# Reshaping a minibinder's interface with the nucleoid-associated protein GWN91_02670

Target, the bacterial protein GWN91_02670: MFEKLKFLKDLKSQAGQLKEILANEEVEGLAAMGKVKVLMDGNQKVLEVNIDPELVSQRESLQMALAEAFNDAVEKVHNLMAEKLKEYGVPGGMDLPGM

Starting minibinder, 88 residues: SPSDEDSAAVVSVLSRLGFSDEEARSIVRAIQEAEGGLDPEATAEAALANPDVAELFGPDANPEDAKDLFWFLALMHRVLEKEKKKNQ

Predicted starting complex, target first:
């Protein structure tokens, strides 16, 4: 019981460190040949959305491009998360499956 | 099934962390059932609200102390699930 509790506290500290590392990373989701850009940090916080004025009057195209840019950003965040998880390791020094 | 294999990998990690196989499967199930969004923190909060999971930490456990563990597990589960889809 005490051994498990100590381990949980160590995991909490390492998870907090990983969250901070991810917060300092950024990815950019793109759509419509770069006319829509979504900037996210590694914890999926949306930091900025940029829309080319050309698309503002094109509602359906803009809606589709926004969805695409957000999905692209999310995919890149997930790749970043995987990269950082592999780099910083599983708590307790364990190897991840597939590493 | 593919989700069973992803669950087995997370269960394996939890078993190495000192959880029994039954405990680990309960934790993974709670994470899977709590999945409703892309936010690992929201997933972890929902999983910790599950009575079966709360029981594993005892009546004196502070859910906030376990929250970062569950955030990490939810992230790991999502990463492994994503990598499997890439290989298909």
């Amino acid at each position: 019981m005490f051994e498990k509790l100590k381990f949980l506290k160590d995991l909490k500290s390492q998870a907090g460190q990983l969250k901070e590392i991810l917060a300092n990373e950024e990815v950019e989701g793109l759509a419509a040949m770069g006319k829509v850009k979504v900037l996210m940090d590694g914890n999926q916080k949306v930091l900025e959305v940029n829309i080319d004025p050309e698309l503002v009057s094109q509602r359906e195209s803009l809606q589709m491009a926004l969805a695409e840019a957000f999905n692209d950003a999310v995919e890149k965040v997930h790749n970043l998360m995987a990269e950082k998880l592999k780099e910083y390791g599983v708590p307790g020094g364990m190897d991840l499956p597939g590493m | 099934s593919p989700s069973d294999e992803d669950s087995a990998a997370v269960v394996s990690v939890l078993s190495r962390l000192g959880f029994s196989d039954e405990e680990a499967r309960s934790i993974v199930r709670a994470i899977q059932e709590a999945e409703g969004g892309l936010d690992p923190e929201a997933t972890a909060e929902a999983a910790l609200a599950n009575p079966d999971v709360a029981e594993l930490f005892g009546p004196d456990a502070n859910p906030e102390d376990a929250k970062d563990l569950f955030w990490f597990l939810a992230l790991m589960h999502r990463v492994l699930e994503k990598e499997k889809k890439k290989n298909q």

The site combines a nonpolar helical surface, including target Phe7, Leu18, Leu22, Met81 and Leu85, with a flexible-looking tail carrying Met94, Leu96 and Pro97. Target Lys12 and Lys19 add positive charge. Binder helix 5 lies against the target's helices, while binder helix 1 meets the tail and Phe7.

All structures and binding effects here are computed predictions, not experimental findings. Each design mutates the parent sequence, meaning the best binder so far, and is compared with it.

## Helix 5, helix 1 and the loops

The first design is L38R/F72H. Binder Leu38 touches target Val74 and makes a backbone hydrogen bond to Gln44, while binder Phe72 rests against target Ala15, Leu18, Leu85 and Pro91. Predicted affinity is about unchanged, and the parent stays. The model cannot place this variant reliably, so the tie says little about how well either site accepts a polar residue.

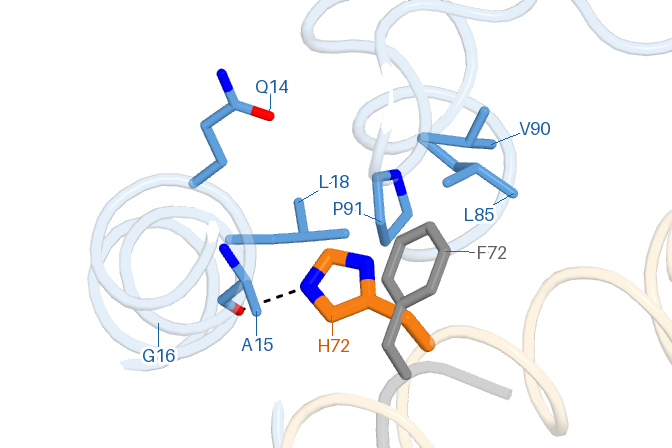
F72H near target Ala15, Leu18, Leu85 and Pro91, with the old side chain gray, the new one orange and target residues blue. The close-ups each come from a single predicted structure, whose polar contacts are dashed; the text goes by what most predictions agree on, which may be fewer bonds.

V13A/D65Q alters binder Val13, which touches target Met94, and Asp65, which forms a salt bridge with target Lys12. The design comes out level in the prediction and is set aside. Ala13 still reaches Met94, but Gln65 only grazes target Leu8. The binder's Arg16 also leaves target Met94, and its Asp68 loses a salt bridge to target Lys19, suggesting that these contacts contribute little here.

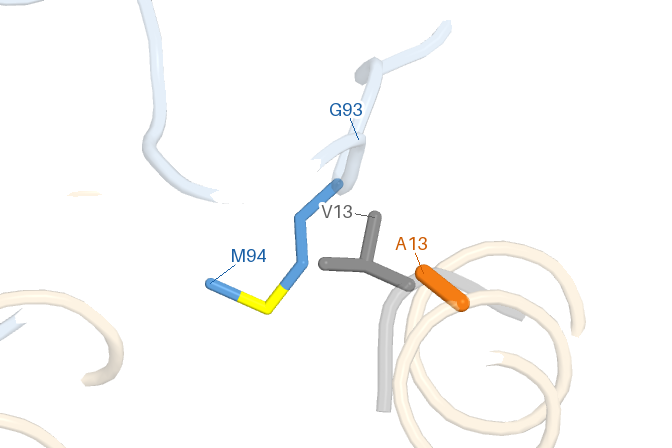
V13A beside target Gly93 and Met94, with the old binder laid onto the new pose.

In A9P/E64D, binder Ala9 starts against target Pro97, and Glu64 just brushes target Lys12. This design outperforms the parent in silico, and both mutations are carried forward. Pro9 lightly touches target Met94 and Leu96, while Asp64 stays at the fringe of Lys12. Such faint contacts do not explain the gain, and neither mutation can be credited alone.

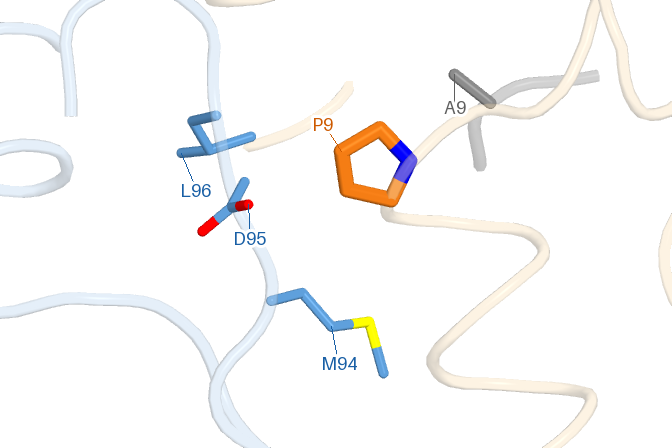
A9P near target Met94, Asp95 and Leu96, with the old binder laid onto the new pose.

F19Y/D68T pairs binder Phe19, a loop residue now without a steady partner, with Asp68, which touches target Lys12 and Ala15 and forms a salt bridge with Lys19. The prediction shows no real difference, so the parent remains. Tyr19 finds no lasting contact either, and Thr68 keeps only Lys12. That salt bridge appears dispensable, as exposed ion pairs often are because water competes for both charges.

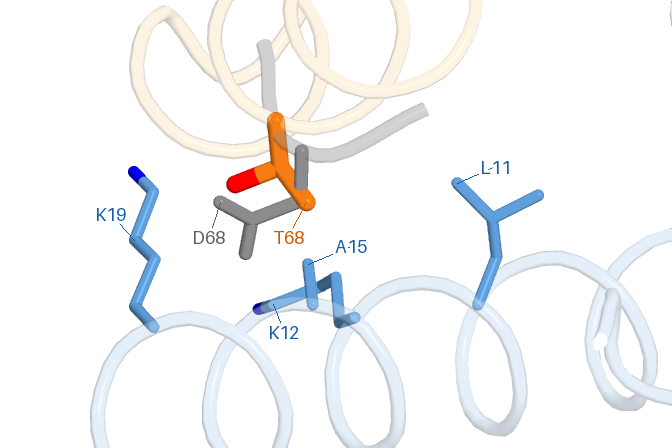
D68T among target Leu11, Lys12, Ala15 and Lys19.

F72A/R78S shortens two helix 5 side chains: Phe72, in its nonpolar target patch around Leu18 and Leu85, and Arg78, which lies against target His78. The result is a poorer predicted binder, with no dependable placement, and it is dropped. Lost packing surface is a plausible cause, though the two mutations cannot be separated.

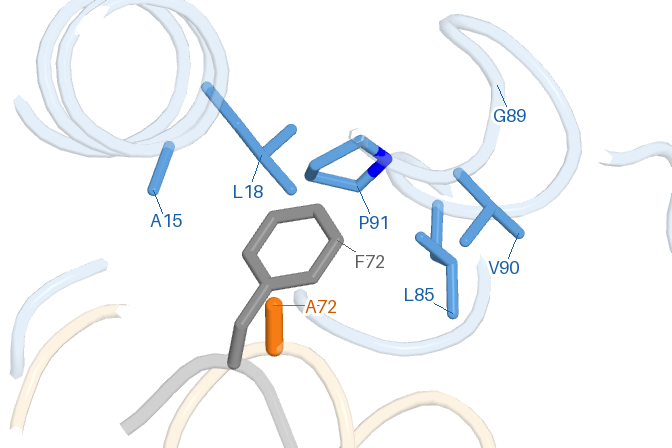
F72A facing target Ala15, Leu18, Leu85, Val90 and Pro91.

Next comes D39A/D65R/M76Q/E83R. Binder Asp39 grazes target Gln44, Asp65 touches target Leu8 and Lys12, Met76 meets target Val90, and Glu83 pairs with target Lys86. Predicted affinity is lower, and the design is discarded. Its geometry is uncertain, but both arginines replace acids near target lysines and may be repelled. Gln76 also brings a polar amide to a nonpolar spot.

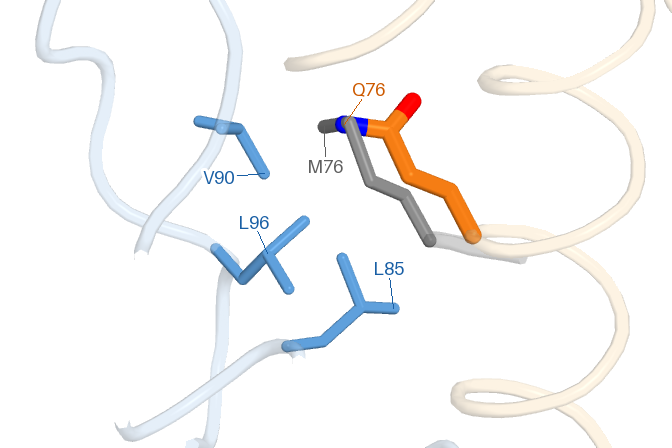
M76Q near target Leu85, Val90 and Leu96.

## Position 76 and the polar rim

M76I changes only the binder methionine that touches target Val90. It performs on a par with the parent in silico and is not adopted. Ile76 keeps the Val90 contact, so a branched hydrophobic side chain of similar size seems an adequate substitute.

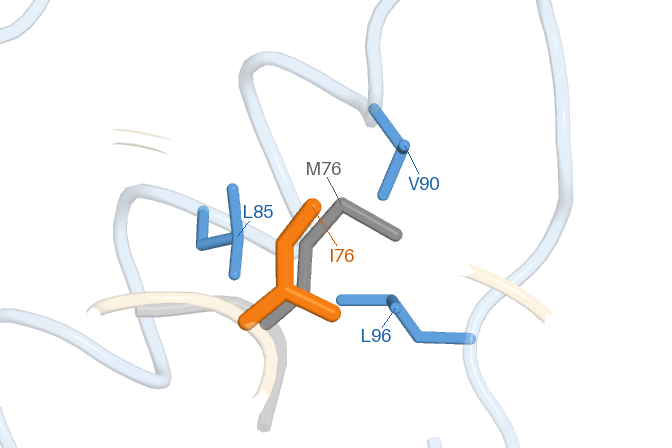
M76I beside target Leu85, Val90 and Leu96.

M76V puts valine at the same Val90 contact. This design comes out behind in the prediction, leaving Met76 in place. No trustworthy arrangement emerges. Valine and isoleucine both branch at the beta carbon, so valine's shorter reach is a likelier explanation than branching.

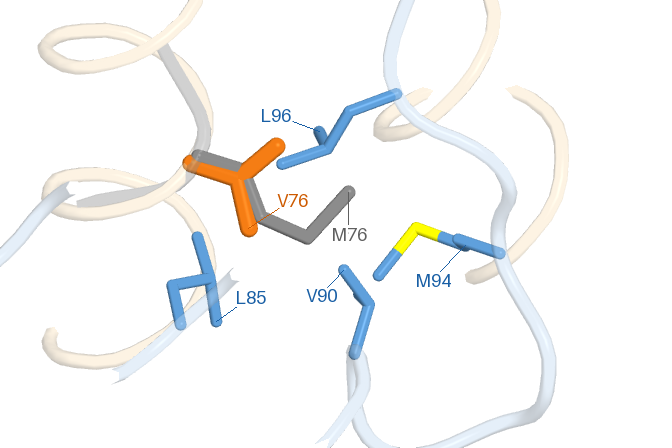
M76V near target Leu85, Val90, Met94 and Leu96.

E41T/D68H replaces binder Glu41, in helix 3, and Asp68, both of which form salt bridges with target Lys19. The pair is predicted to destabilize the complex and is not kept. The binding mode is unresolved. Since an earlier design tolerated Thr68, removing both acids may be what matters, although a poor fit of histidine or a particular need for Glu41 is also possible.

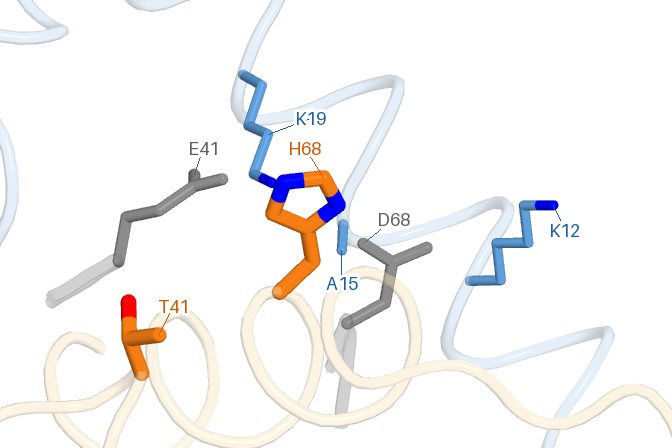
E41T/D68H near target Lys12, Ala15 and Lys19, with the variant laid onto the earlier design's pose.

Binder Lys82 forms a salt bridge with target Glu75 and a hydrogen bond with Asn79. With K82I, predicted affinity holds steady, and the parent is retained. Ile82 leans on target His78 instead, so nonpolar packing may roughly repay the lost polar contacts.

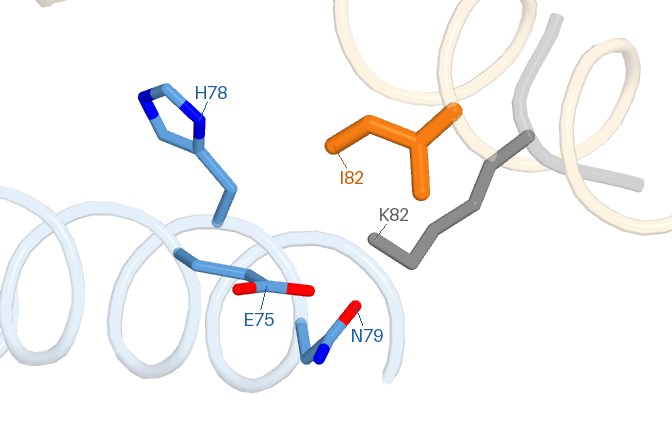
K82I beside target Glu75, His78 and Asn79.

## Helix 1 and the later turns of helix 5

S12W/R16L acts on helix 1, where Ser12 skims target Met94 and Arg16 touches target Phe7 and hydrogen-bonds to the Gly92 backbone. The design underperforms badly in silico and is rejected. The model gives no clear placement. Tryptophan may crowd the target's tail, and leucine's side chain cannot supply the hydrogen bond, so added hydrophobicity is no guarantee of a better fit.

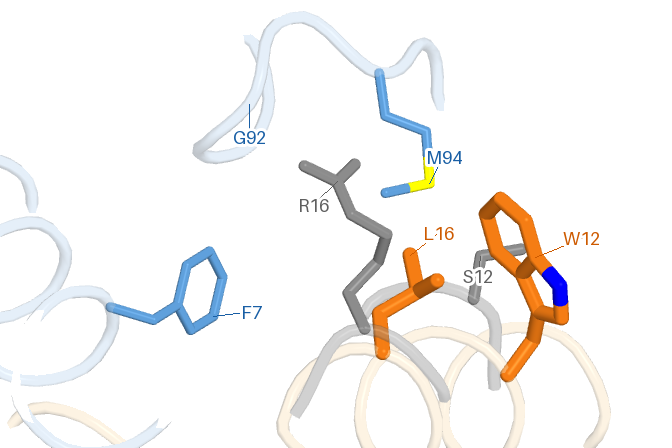
S12W/R16L near target Phe7, Gly92 and Met94.

L75N/R78K changes binder Leu75, which contacts target Met81 and Leu85, and Arg78, next to target His78. Predicted affinity falls, so the parent stands. The structure is too uncertain to read. Lysine preserves the positive charge, which makes the polar asparagine on a nonpolar surface the likelier, though unproven, cause.

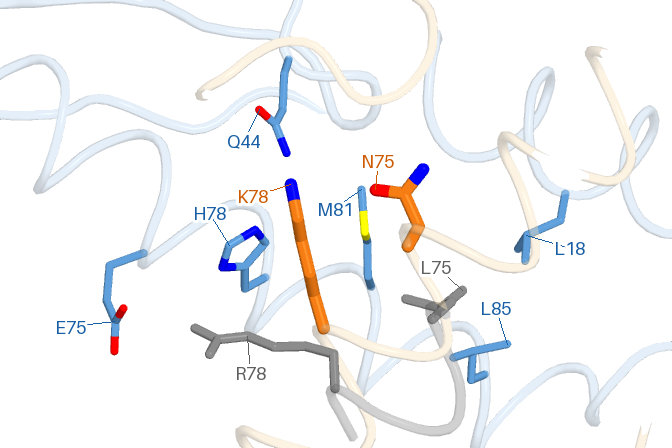
L75N/R78K near target Leu18, His78, Met81 and Leu85.

L75F alters the same contact with target Met81 and Leu85. It is predicted to stabilize the complex greatly and becomes the parent sequence. Phe75 keeps both partners and also reaches target Leu18, probably filling space that leucine left open. Binder Val79 now meets target Met81, and binder Leu80 meets target Leu85 and Leu96. The gain comes despite lost contacts from the binder's Phe72, Lys82 and Glu83 to the target's Ala15, Asn79 and Lys86, respectively.

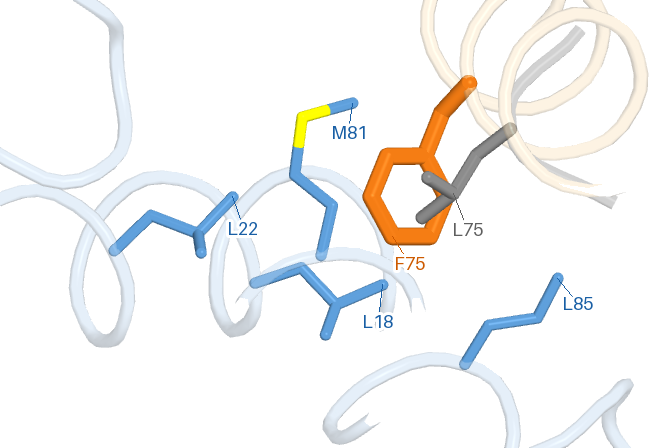
L75F among target Leu18, Leu22, Met81 and Leu85.

L80A trims binder Leu80, now nestled against target Leu85, Leu96 and Met99. The variant is a much poorer predicted binder, and Leu80 stays. Ala80 retains only a glancing contact with Met99. Other contacts come and go, including a new one between binder Ala8 and target Pro97, but the gains apparently cannot replace a leucine that links the target's helix to its tail.

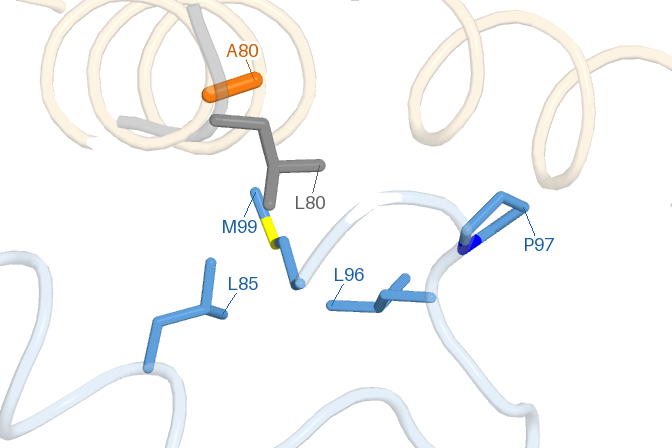
L80A near target Leu85, Leu96, Pro97 and Met99.

## The loop at Gln44 and the nonpolar face

V13I/G37N/L38N/D39P combines a helix 1 mutation with a rewritten loop. Binder Val13 touches target Phe7 and Met94, Gly37 has no steady partner, Leu38 lies on target His78, and Asp39 brushes target Gln44. The design comes out ahead in the prediction, and all four mutations enter the parent sequence. Ile13 adds target Val90. At target Gln44, Asn37 makes a backbone hydrogen bond, Pro39 packs and Asn38 touches lightly. Binder Phe75 also gains target Leu22, and binder Arg78 hydrogen-bonds to target His78, though some contacts fade, including binder Leu80 with target Leu85. Fuller packing and a stiffer loop could both contribute.

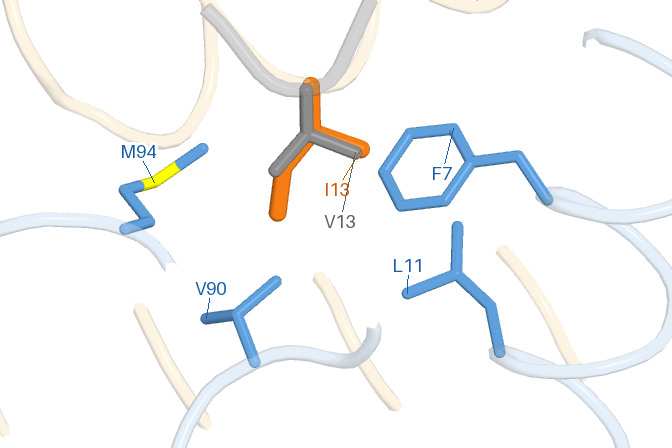
V13I among target Phe7, Leu11, Val90 and Met94.

I13V/W71M reverts binder Ile13, which touches target Phe7, Val90 and Met94, and replaces Trp71, which spans target Ala15, Leu18, Lys19 and Leu22. Predicted affinity is far lower, and neither mutation is kept. The model does not settle on a structure. Earlier parents carried Val13, so suspicion falls mainly on losing the broad tryptophan ring, although that mutation is not tested alone.

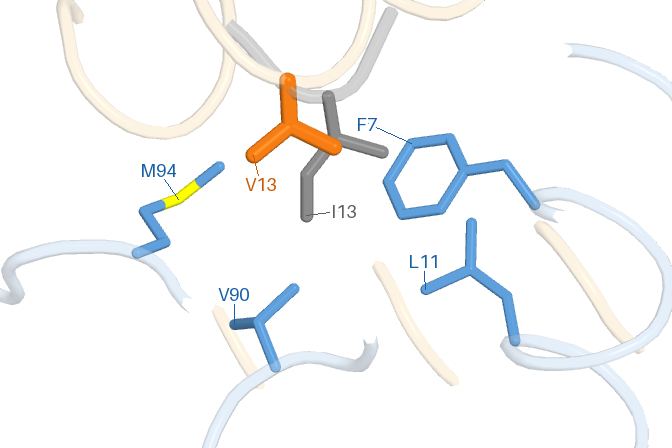
I13V near target Phe7, Leu11, Val90 and Met94, with the variant laid onto the earlier design's pose.

F75D substitutes aspartate for the binder ring enclosed by target Leu18, Leu22, Met81 and Leu85. It falls far behind in the prediction and is abandoned. No reliable geometry is available, but the chemistry offers a likely reason: a small carboxylate leaves the pocket unfilled and must shed water without a compensating partner.

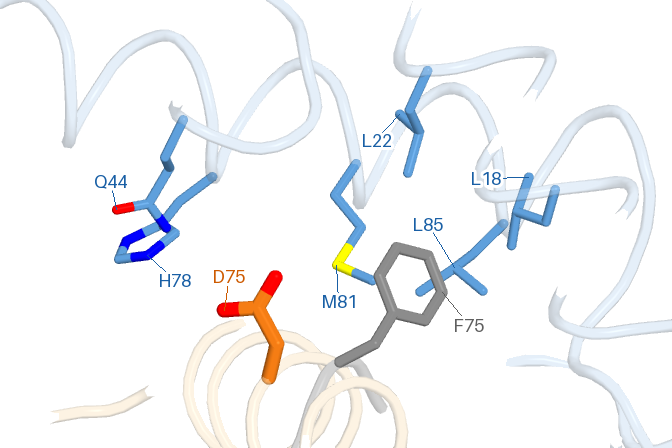
F75D near target Leu18, Leu22, Met81 and Leu85.

P9S/I13V/F75W/E83A changes binder Pro9, on target Leu96 and Pro97, and Glu83, on target Met99, along with Ile13 and Phe75 in their nonpolar patches. The combination is predicted to destabilize the complex severely, so the parent is unchanged. Its placement is doubtful. Tryptophan could be too large for the pocket, but the other three mutations all shrink contacting side chains and may share the blame.

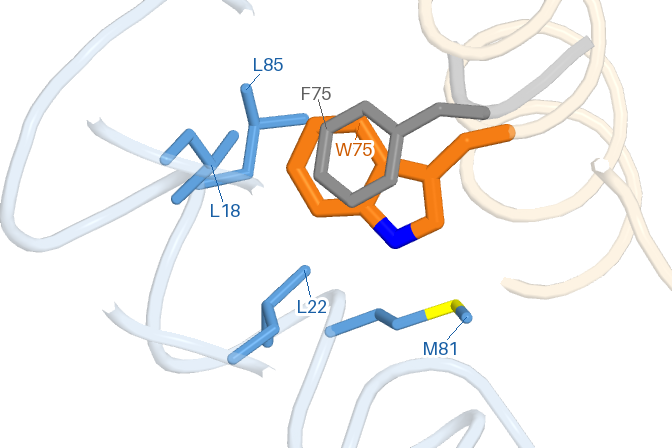
F75W among target Leu18, Leu22, Met81 and Leu85.

L17Q/F72N/F75T/E83D mutates binder Leu17, which touches target Phe7 and Leu8, and Phe72, now against target Leu11, Gln14, Leu18 and Val90. It also alters the Phe75 pocket contact and the Glu83 contact with target Met99. The design underperforms by a wide margin in silico and is not retained.

The binder shifts. Gln17 keeps target Phe7 and makes a backbone hydrogen bond with Lys4, while Asn72 hydrogen-bonds to the target's Leu11 backbone. Thr75 touches target Met81, Ala82 and Leu85 but misses Leu18 and Leu22, and Asp83 grazes target Lys86 and Pro97. The new hydrogen bonds seem unable to repay so much lost nonpolar packing.

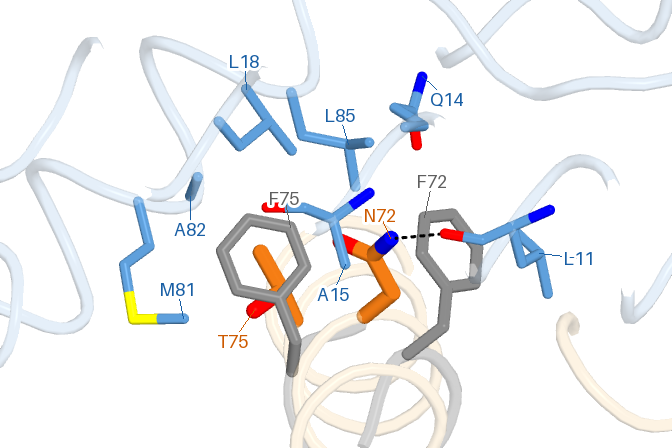
F72N/F75T near target Leu11, Gln14, Leu18, Met81 and Leu85.

## The whole interface

The best design carries A9P/V13I/G37N/L38N/D39P/E64D/L75F. It is a far better predicted binder than the starting sequence, and its interface is modelled with confidence.

Final sequence: SPSDEDSAPVVSILSRLGFSDEEARSIVRAIQEAEGNNPPEATAEAALANPDVAELFGPDANPDDAKDLFWFLAFMHRVLEKEKKKNQ

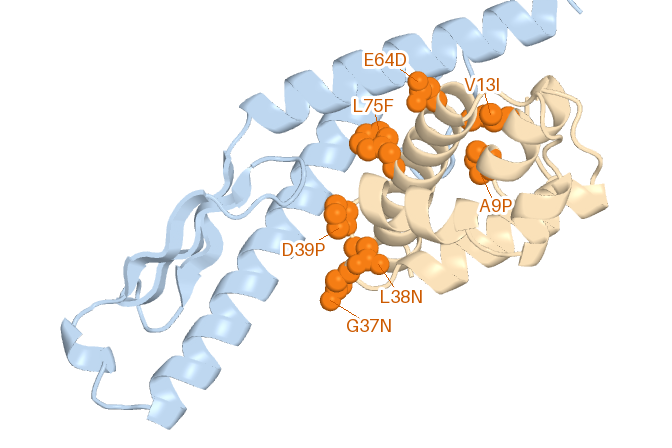
The final complex, with the target pale blue, the binder pale orange and side chains that differ from the start as orange spheres.

The predictions favor a well-filled nonpolar face on binder helix 5. The clearest preference is for phenylalanine at position 75, against target Leu18, Leu22, Met81 and Leu85. Position 80 favors leucine over alanine, even though it is not a steady contact in the final model, and position 76 favors methionine or isoleucine over valine. Trp71 and Phe72 cover the adjoining surface, although they were changed only in combinations and a design with His72 gave an uncertain tie.

Around this core, the favored binder sets Pro9, Ile13, Arg16 and Leu17 against the target's tail and Phe7, Asn37 and Pro39 against target Gln44, and Arg78 against target His78. Support for these residues also comes from grouped mutations. Individual salt bridges at the rim appear replaceable, but keeping some negative charge near target Lys12 and Lys19 looks prudent.

The predictions argue against small polar or charged residues at position 75 and against shortening the hydrophobic side chains nearby. More tentatively, they disfavor arginines facing target lysines and extra bulk at binder position 12, where there may be no room for it.